# Side-chain edits in a minibinder against a Geminicoccus methyltransferase

The surface covered by this 93-residue minibinder lay mostly on two helical stretches of its target, a class I SAM-dependent methyltransferase from Geminicoccus. One stretch carried several charged side chains, while the other was rich in small and nonpolar residues. All structures and outcomes here were computed predictions, and none was tested by experiment.

Target sequence: MSDDAFDRFERDVHDRLAPSYRDLFEPVTALAVEGLLDAAGVRPGGRHGDLACGSGIVALGALERGAEVEAFDLSPGMLAILHGRAPEIQVASASVERLPVEDRHFDTLTMSFGIGHLSAPDAAIAEARRVLKPGGRIALSWWSGPDENRVNGLFVDLIEELALTAPPDLLPPGPPIFRFADRKALVGLLDEAGFEDICLESLGFRHVVPAAADWWDIGQGAFARVSAILGAQSDAARERVRALFLERAETYRTGDGISIPIKFHLVSGSVSEADEGAA

Starting binder sequence: DALDDVLIIIINEGINDDKELIELLKEYVEKNPDDKLVKALYESFKKLEGKGAKKKFIEATKELIKDAKAKGNPKEVDVLEGLLALIKNFPDN

In silico complex, binder last:
Amino acid sequence: MSDDAFDRFERDVHDRLAPSYRDLFEPVTALAVEGLLDAAGVRPGGRHGDLACGSGIVALGALERGAEVEAFDLSPGMLAILHGRAPEIQVASASVERLPVEDRHFDTLTMSFGIGHLSAPDAAIAEARRVLKPGGRIALSWWSGPDENRVNGLFVDLIEELALTAPPDLLPPGPPIFRFADRKALVGLLDEAGFEDICLESLGFRHVVPAAADWWDIGQGAFARVSAILGAQSDAARERVRALFLERAETYRTGDGISIPIKFHLVSGSVSEADEGAA
Amino acid sequence: DALDDVLIIIINEGINDDKELIELLKEYVEKNPDDKLVKALYESFKKLEGKGAKKKFIEATKELIKDAKAKGNPKEVDVLEGLLALIKNFPDN
Repeated sequence: MSDDAFDRFERDVHDRLAPSYRDLFEPVTALAVEGLLDAAGVRPGGRHGDLACGSGIVALGALERGAEVEAFDLSPGMLAILHGRAPEIQVASASVERLPVEDRHFDTLTMSFGIGHLSAPDAAIAEARRVLKPGGRIALSWWSGPDENRVNGLFVDLIEELALTAPPDLLPPGPPIFRFADRKALVGLLDEAGFEDICLESLGFRHVVPAAADWWDIGQGAFARVSAILGAQSDAARERVRALFLERAETYRTGDGISIPIKFHLVSGSVSEADEGAA
Repeated sequence: DALDDVLIIIINEGINDDKELIELLKEYVEKNPDDKLVKALYESFKKLEGKGAKKKFIEATKELIKDAKAKGNPKEVDVLEGLLALIKNFPDN
């Protein structure tokens, strides 16, 4: 019932927000780059795939480490941006649920903040396992819950407090928005697909913006569900929500800026060293 | 979306030449007569062929991005930003 509508919503809003996502939110998602590359074991000369790469900050980091990099995203605009940044990175427009790649191709894979947007995350993880060599590793990142990841959490607080809703044609029903904030759910994705040596790490950072309005702009520009709910409000109601948001965001002021707690999980796992001697 | 396809062809075929880009746009205008964006690009770029085309393409693309932002058309902004990124890597002529 809602899966097709939710998939269209996620795709359409992600496309609509893509320029603002890069400008406003990339400094936040950049916090995961080194941890992802470390957890995956990205190294010089290794063959690395970046899944759901966006404009490519993780792919660029892998290239900087000396990996041979291939990057995948559904958005040709994002791939063109990445190609312009680093023409030596091979790009392909593809769903991560069905990669145009042979079995056992990659030494390492990353998926930065992509898994929660997928309608079939288990299919994506099975595909990741297919294209990894024996002994190869994947690392994924996803946000912690709103209590800890405050960049989204303050919006969640206000939406709940004020009982804000959107009609289904603007925000179709979908999977729980915090499904992969649960550590067990992330570990389970890899475990159920047969990955081994599964590691999970939760990382916390502070993202500092000059003004509370900059935080508001992140929510409008980067959080699809927040944007849809606030867009469904009258102009007057939206302005009242904004005023309350700004007031509460000021409680995070430290020194010269608003210090936003950021929290996310990194989960990684390996494909077993196959029966190499038996093959 | 015709411009999505154009971006992928530019990448895959290593197009880095004003004449090649204009010919590709022309092909996609003919294949997609209702696509207003690719038509606007072709009409703008075909007048800019020759010496200094890279710089002129960059400026023309920036103006189209400005217009798309003013119209609230972020899908067009996204694909035009991609085109801009590719053109910036063209050799100077």

The binder's helix 1 lay against target Pro76, Ala80, His83 and Val91, and its helix 5 ran from target Asp15, Arg16 and Pro19 across to Gly84. Each design was made from, and compared with, the best one so far, called the reference.

Design 1. Binder Ile8, which touched target Pro76 from helix 1, was changed to Met, and Ala85, which grazed target Ala80, Ile81 and Gly84 from helix 5, to Gly. Once these edits were made, the binder was predicted to bind far more tightly, and it became the reference. Met8 reached target Leu79 as well as Pro76, while Gly85 skimmed only Gly84. Binder Pro74 and Glu81 gained contacts with target Pro19 and Ile81, respectively, although Asn89 lost its packing against target Gly84. The longer, flexible methionine may have filled the nonpolar patch better, but neither edit was tried alone.

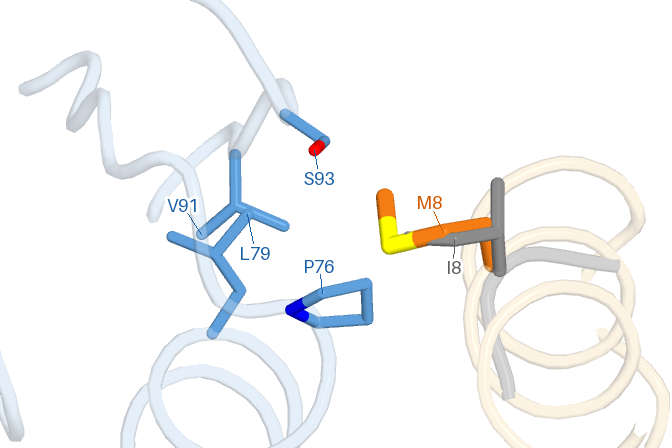
Ile8 to Met, with the old side chain in gray, the new one in orange, and target Pro76, Leu79, Val91 and Ser93 in blue. Here and below, any dashes link polar atoms that lie close in one sampled model; the description keeps to bonds found in a majority of the models.

Design 2. In binder helix 5, Val79 was changed to Asp and Gly85 back to Ala; the old residues had only brushed target Gly77 and Gly84, respectively. Relative to the reference, the pair made the predicted interaction stronger, and both edits were carried forward. Asp79 remained marginal, Ala85 regained its light contacts, and binder Leu7 picked up target Pro76. Alanine favors a helix more than glycine does, and aspartate may suit a partly exposed site, so either could have helped.

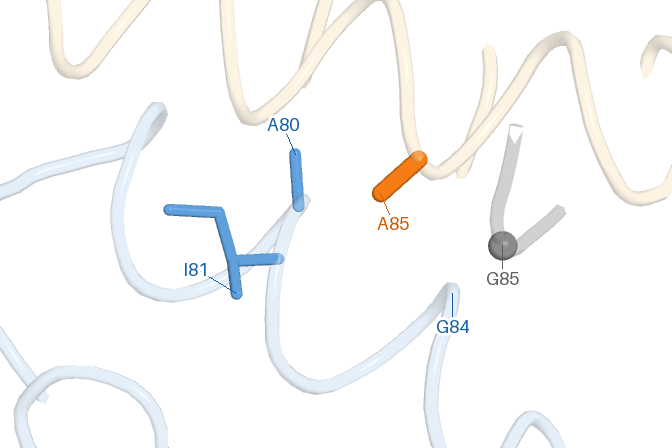
Gly85 to Ala, beside target Ala80, Ile81 and Gly84.

Design 3. Binder Asp4, resting on target Pro76 from helix 1, was changed to Leu, and Asp78 in helix 5 to Phe. Asp78 had touched target Met78 and formed a salt bridge with target Arg22. In predicted binding, the variant was severely impaired, and the reference stood. It could not be placed reliably on the target, so no contacts explained the result.

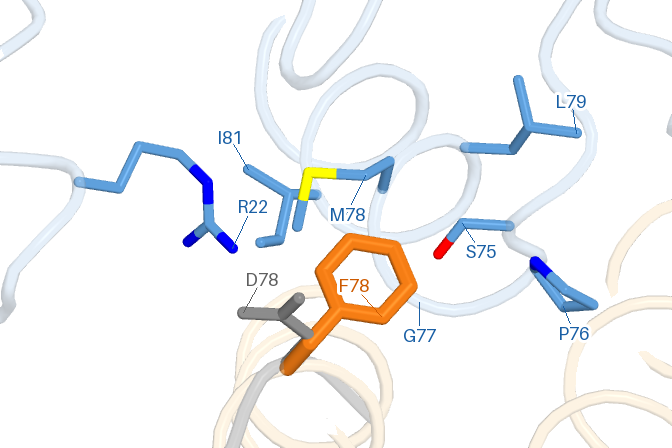
Asp78 to Phe, overlaid on the reference pose near target Arg22, Gly77 and Met78.

Design 4. The binder edits were Leu7 to Val in helix 1 and Lys69 to Asn in helix 4. Leu7 had covered target Pro76 and Ala80, and Lys69 had touched target Ser20. With both in place, the binder was expected to bind far more loosely, and neither was kept. Val7 reached only Pro76, Asn69 had no lasting contact, and binder Asp78 and Glu81 lost target Met78 and Ile81, respectively. The shorter side chains may have loosened the fit beyond their own positions.

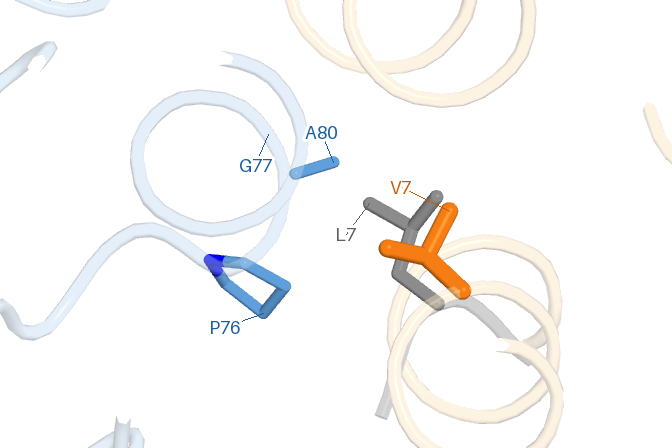
Leu7 to Val, with target Pro76, Gly77 and Ala80.

Design 5. Binder Asp67, a helix 4 residue without a consistent target contact, was changed to Leu, and Asp79, which skimmed target Gly77, to His. Compared with the reference, these edits made the modelled interaction much weaker and were dropped. No dependable bound arrangement emerged, leaving the cause unclear.

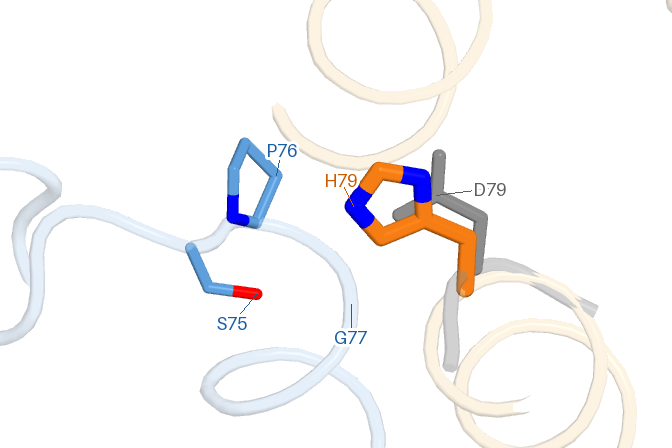
Asp79 to His, overlaid on the reference pose beside target Ser75, Pro76 and Gly77.

Design 6. The sole edit was binder Asp78 to Ile, replacing the residue that paired with target Arg22 and leaned on target Met78. Predicted binding was improved, and this design became the reference. Ile78 gave up the salt bridge but lay against both Gly77 and Met78 of the target. A nonpolar side chain probably suited this spot because, unlike a carboxylate, it costs little to remove from water.

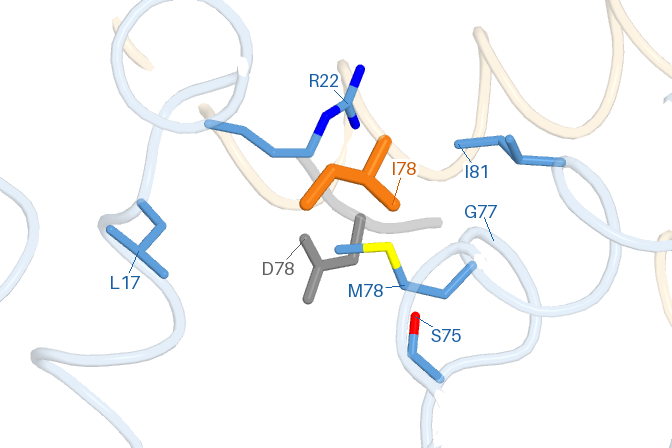
Asp78 to Ile, among target Arg22, Gly77, Met78 and Ile81.

Design 7. In binder helix 5, Pro74, which touched target Arg16, was changed to Asp, and Asp79, at the edge of target Gly77, to Tyr. Once edited, the binder was predicted to hold the target far more loosely, so the reference stayed. Asp74 touched target Arg16 and Ala18, and Tyr79 settled against Gly77. These added contacts did not explain the loss, though removing a rigid proline or introducing a bulky ring might have.

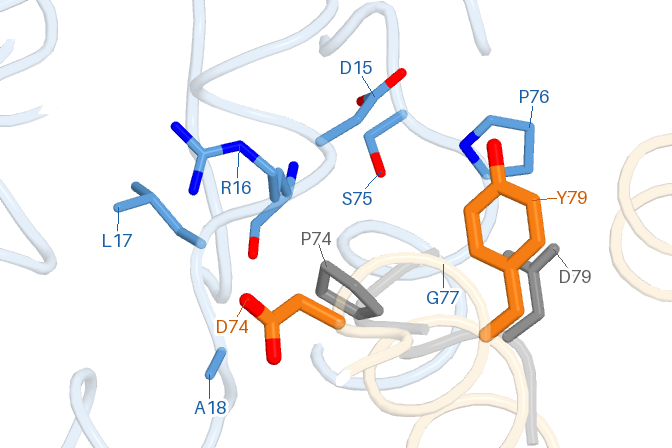
Pro74 to Asp and Asp79 to Tyr, with target Arg16, Ala18 and Gly77.

Design 8. Binder Leu7, lying over target Pro76 and Ala80, was changed to Asn, and Gly82 in helix 5, just within reach of target Gly77, Ala80 and Ile81, to Lys. Against the reference, the edits made the computed interaction far weaker and were discarded. The binder's placement was too uncertain to assign contacts. Plausibly, asparagine was too polar for its patch, or lysine too large for the space where the helices met.

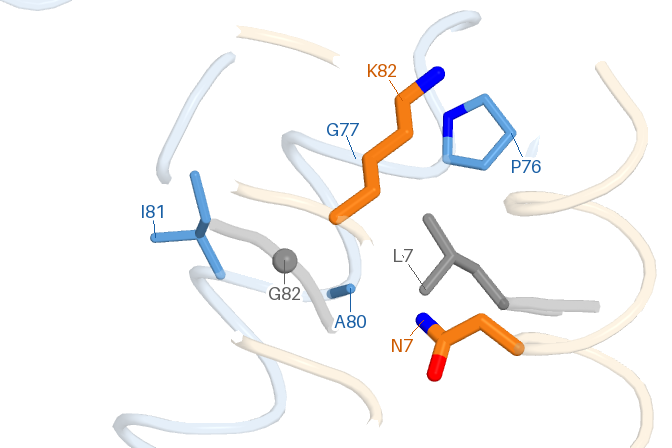
Leu7 to Asn and Gly82 to Lys, overlaid on the reference pose by target Pro76, Gly77, Ala80 and Ile81.

Design 9. Binder Met8, which by then touched target Pro76, Leu79 and Ser93, was changed to Gln. In terms of predicted binding, the variant was impaired, and methionine was retained. Gln8 kept only Pro76, although binder Ile78 gained target Ile81. Glutamine is about as long as methionine, which suggested that this position needed nonpolar character as well as reach.

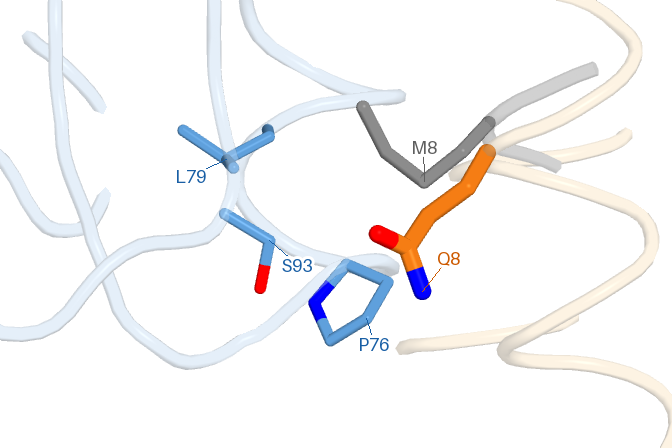
Met8 to Gln, with target Pro76, Leu79 and Ser93.

Design 10. Binder Asp4, against target Pro76, was changed to Val, and Glu81 in helix 5 to His. Glu81 had touched target Pro19 and Ile81 and formed a salt bridge with Arg22. With these edits, the binder was predicted to bind much more loosely, and the design was set aside. Val4 still met Pro76, but His81 kept only Pro19. Binder Leu7 lost target Pro76 and Val77 lost target Pro19, while Ile78 gained target Asp15. The missing salt bridge was a likely contributor, though the edits' effects could not be separated.

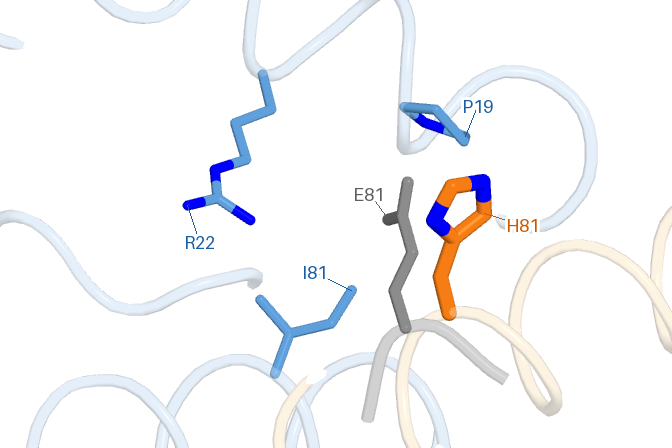
Glu81 to His, with target Pro19, Arg22 and Ile81.

Design 11. Binder Glu81, the partner of target Pro19, Arg22 and Ile81, was changed on its own to Val. Relative to the reference, this made the predicted interaction weaker, so glutamate stayed. Val81 touched only target Ile81, and binder Ile78 again gained target Asp15. Valine apparently lacked the length to reach Pro19 as well as the charge to pair with Arg22.

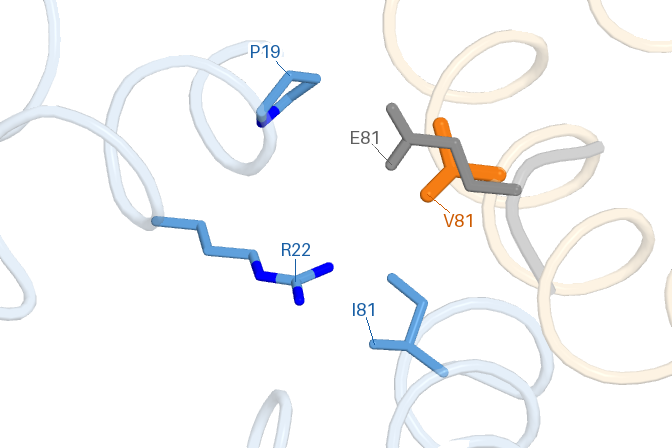
Glu81 to Val, beside target Pro19, Arg22 and Ile81.

Design 12. In binder helix 5, Ile78, seated on target Gly77 and Met78, was changed to Glu, and Asn89, hydrogen-bonded to the backbone of target Gly84, to Gln. Modelled binding was impaired, and neither edit was kept. Gln89 preserved the hydrogen bond. Glu78 touched target Ala18, Pro19, Gly77 and Met78 and hydrogen-bonded to Ser75, but sat near the negative charge of target Asp15. Binder Glu81 also lost target Ile81. Charge repulsion may have outweighed the extra contacts.

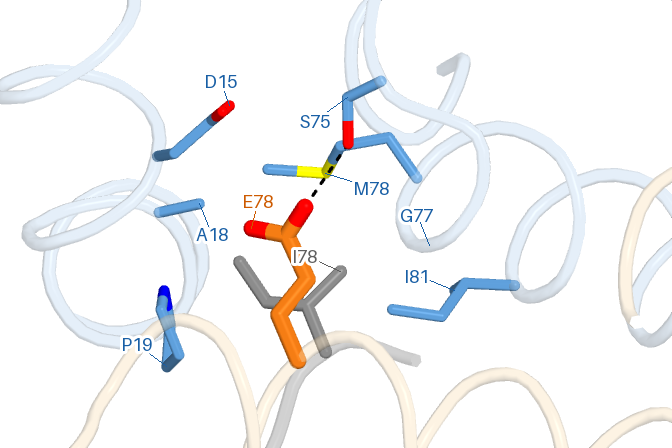
Ile78 to Glu, among target Asp15, Ala18, Pro19, Ser75, Gly77 and Met78.

Design 13. Binder Glu81, which spanned target Pro19, Arg22 and Ile81, was changed to Gln, and Leu86, which met target Ala80 and His83 from helix 5, to Tyr. Once both were introduced, the binder was expected to bind far more loosely, and the reference was unchanged. Gln81 only grazed Arg22 and Ile81, and Tyr86 kept just His83, although binder Asp79 gained a hydrogen bond to the backbone of target Gly77. The lost charge, a poorly fitting ring, or both could have been responsible.

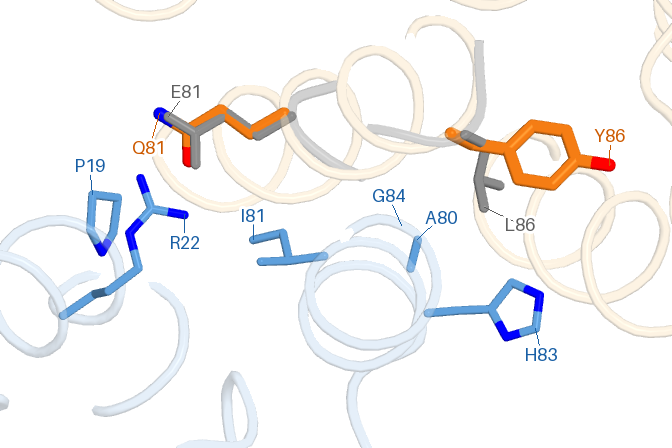
Glu81 to Gln and Leu86 to Tyr, with target Arg22, Ala80, Ile81 and His83.

Design 14. Binder Glu81 to Gln was paired with Leu86 to Thr, again replacing the partner of target Arg22 and the residue covering target Ala80 and His83. Compared with the reference, the edits made the predicted interaction far weaker and were not carried forward. No trustworthy placement was found, so the loss of charge and nonpolar bulk was only a possible explanation.

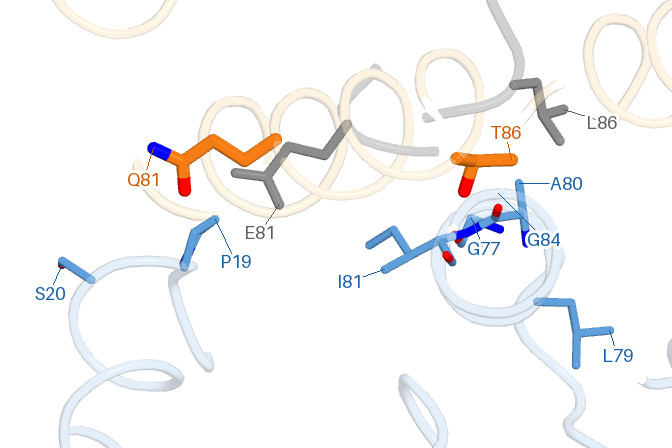
Leu86 to Thr and Glu81 to Gln, overlaid on the reference pose near target Pro19, Ala80, Ile81 and Gly84.

The best overall was design 6, which differed from the start by Ile8 to Met, Asp78 to Ile and Val79 to Asp. It was predicted to bind far more tightly than the starting binder, and its interface was modelled with confidence.

Final binder sequence: DALDDVLMIIINEGINDDKELIELLKEYVEKNPDDKLVKALYESFKKLEGKGAKKKFIEATKELIKDAKAKGNPKEVIDLEGLLALIKNFPDN

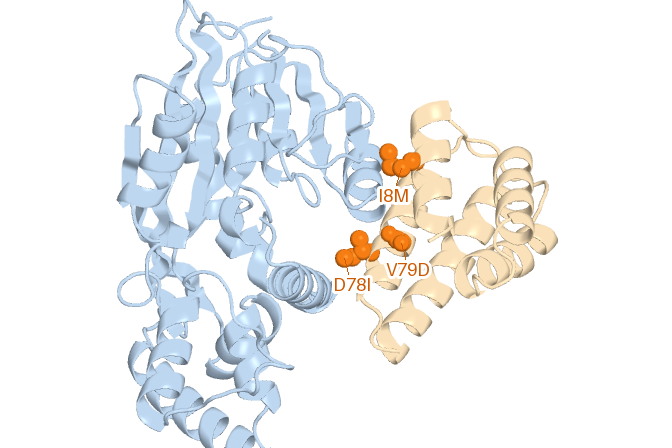
The whole final complex, with the target in pale blue, the binder in pale orange, and side chains that differ from the start as orange spheres.

The predictions favored nonpolar cover over the target helix from Pro76 to Gly84. The binder supplied it through Leu7, Met8, Ile11, Ile78 and Leu86, with single edits supporting methionine over glutamine at position 8 and isoleucine over aspartate at 78. They also favored a long, acidic side chain at binder position 81, able to pair with target Arg22. Binder Asp4, Pro74 and Val77 lined the edges, and Asn89 hydrogen-bonded to the target backbone.

The clearest things to avoid were a polar replacement for binder Met8, a negative charge at 78 and the loss of Glu81. Less certainly, because the evidence came from paired edits, the predictions disfavored replacing binder Asp4, Leu7, Pro74 or Leu86, putting rings at 78 or 79, or placing a large side chain at 82.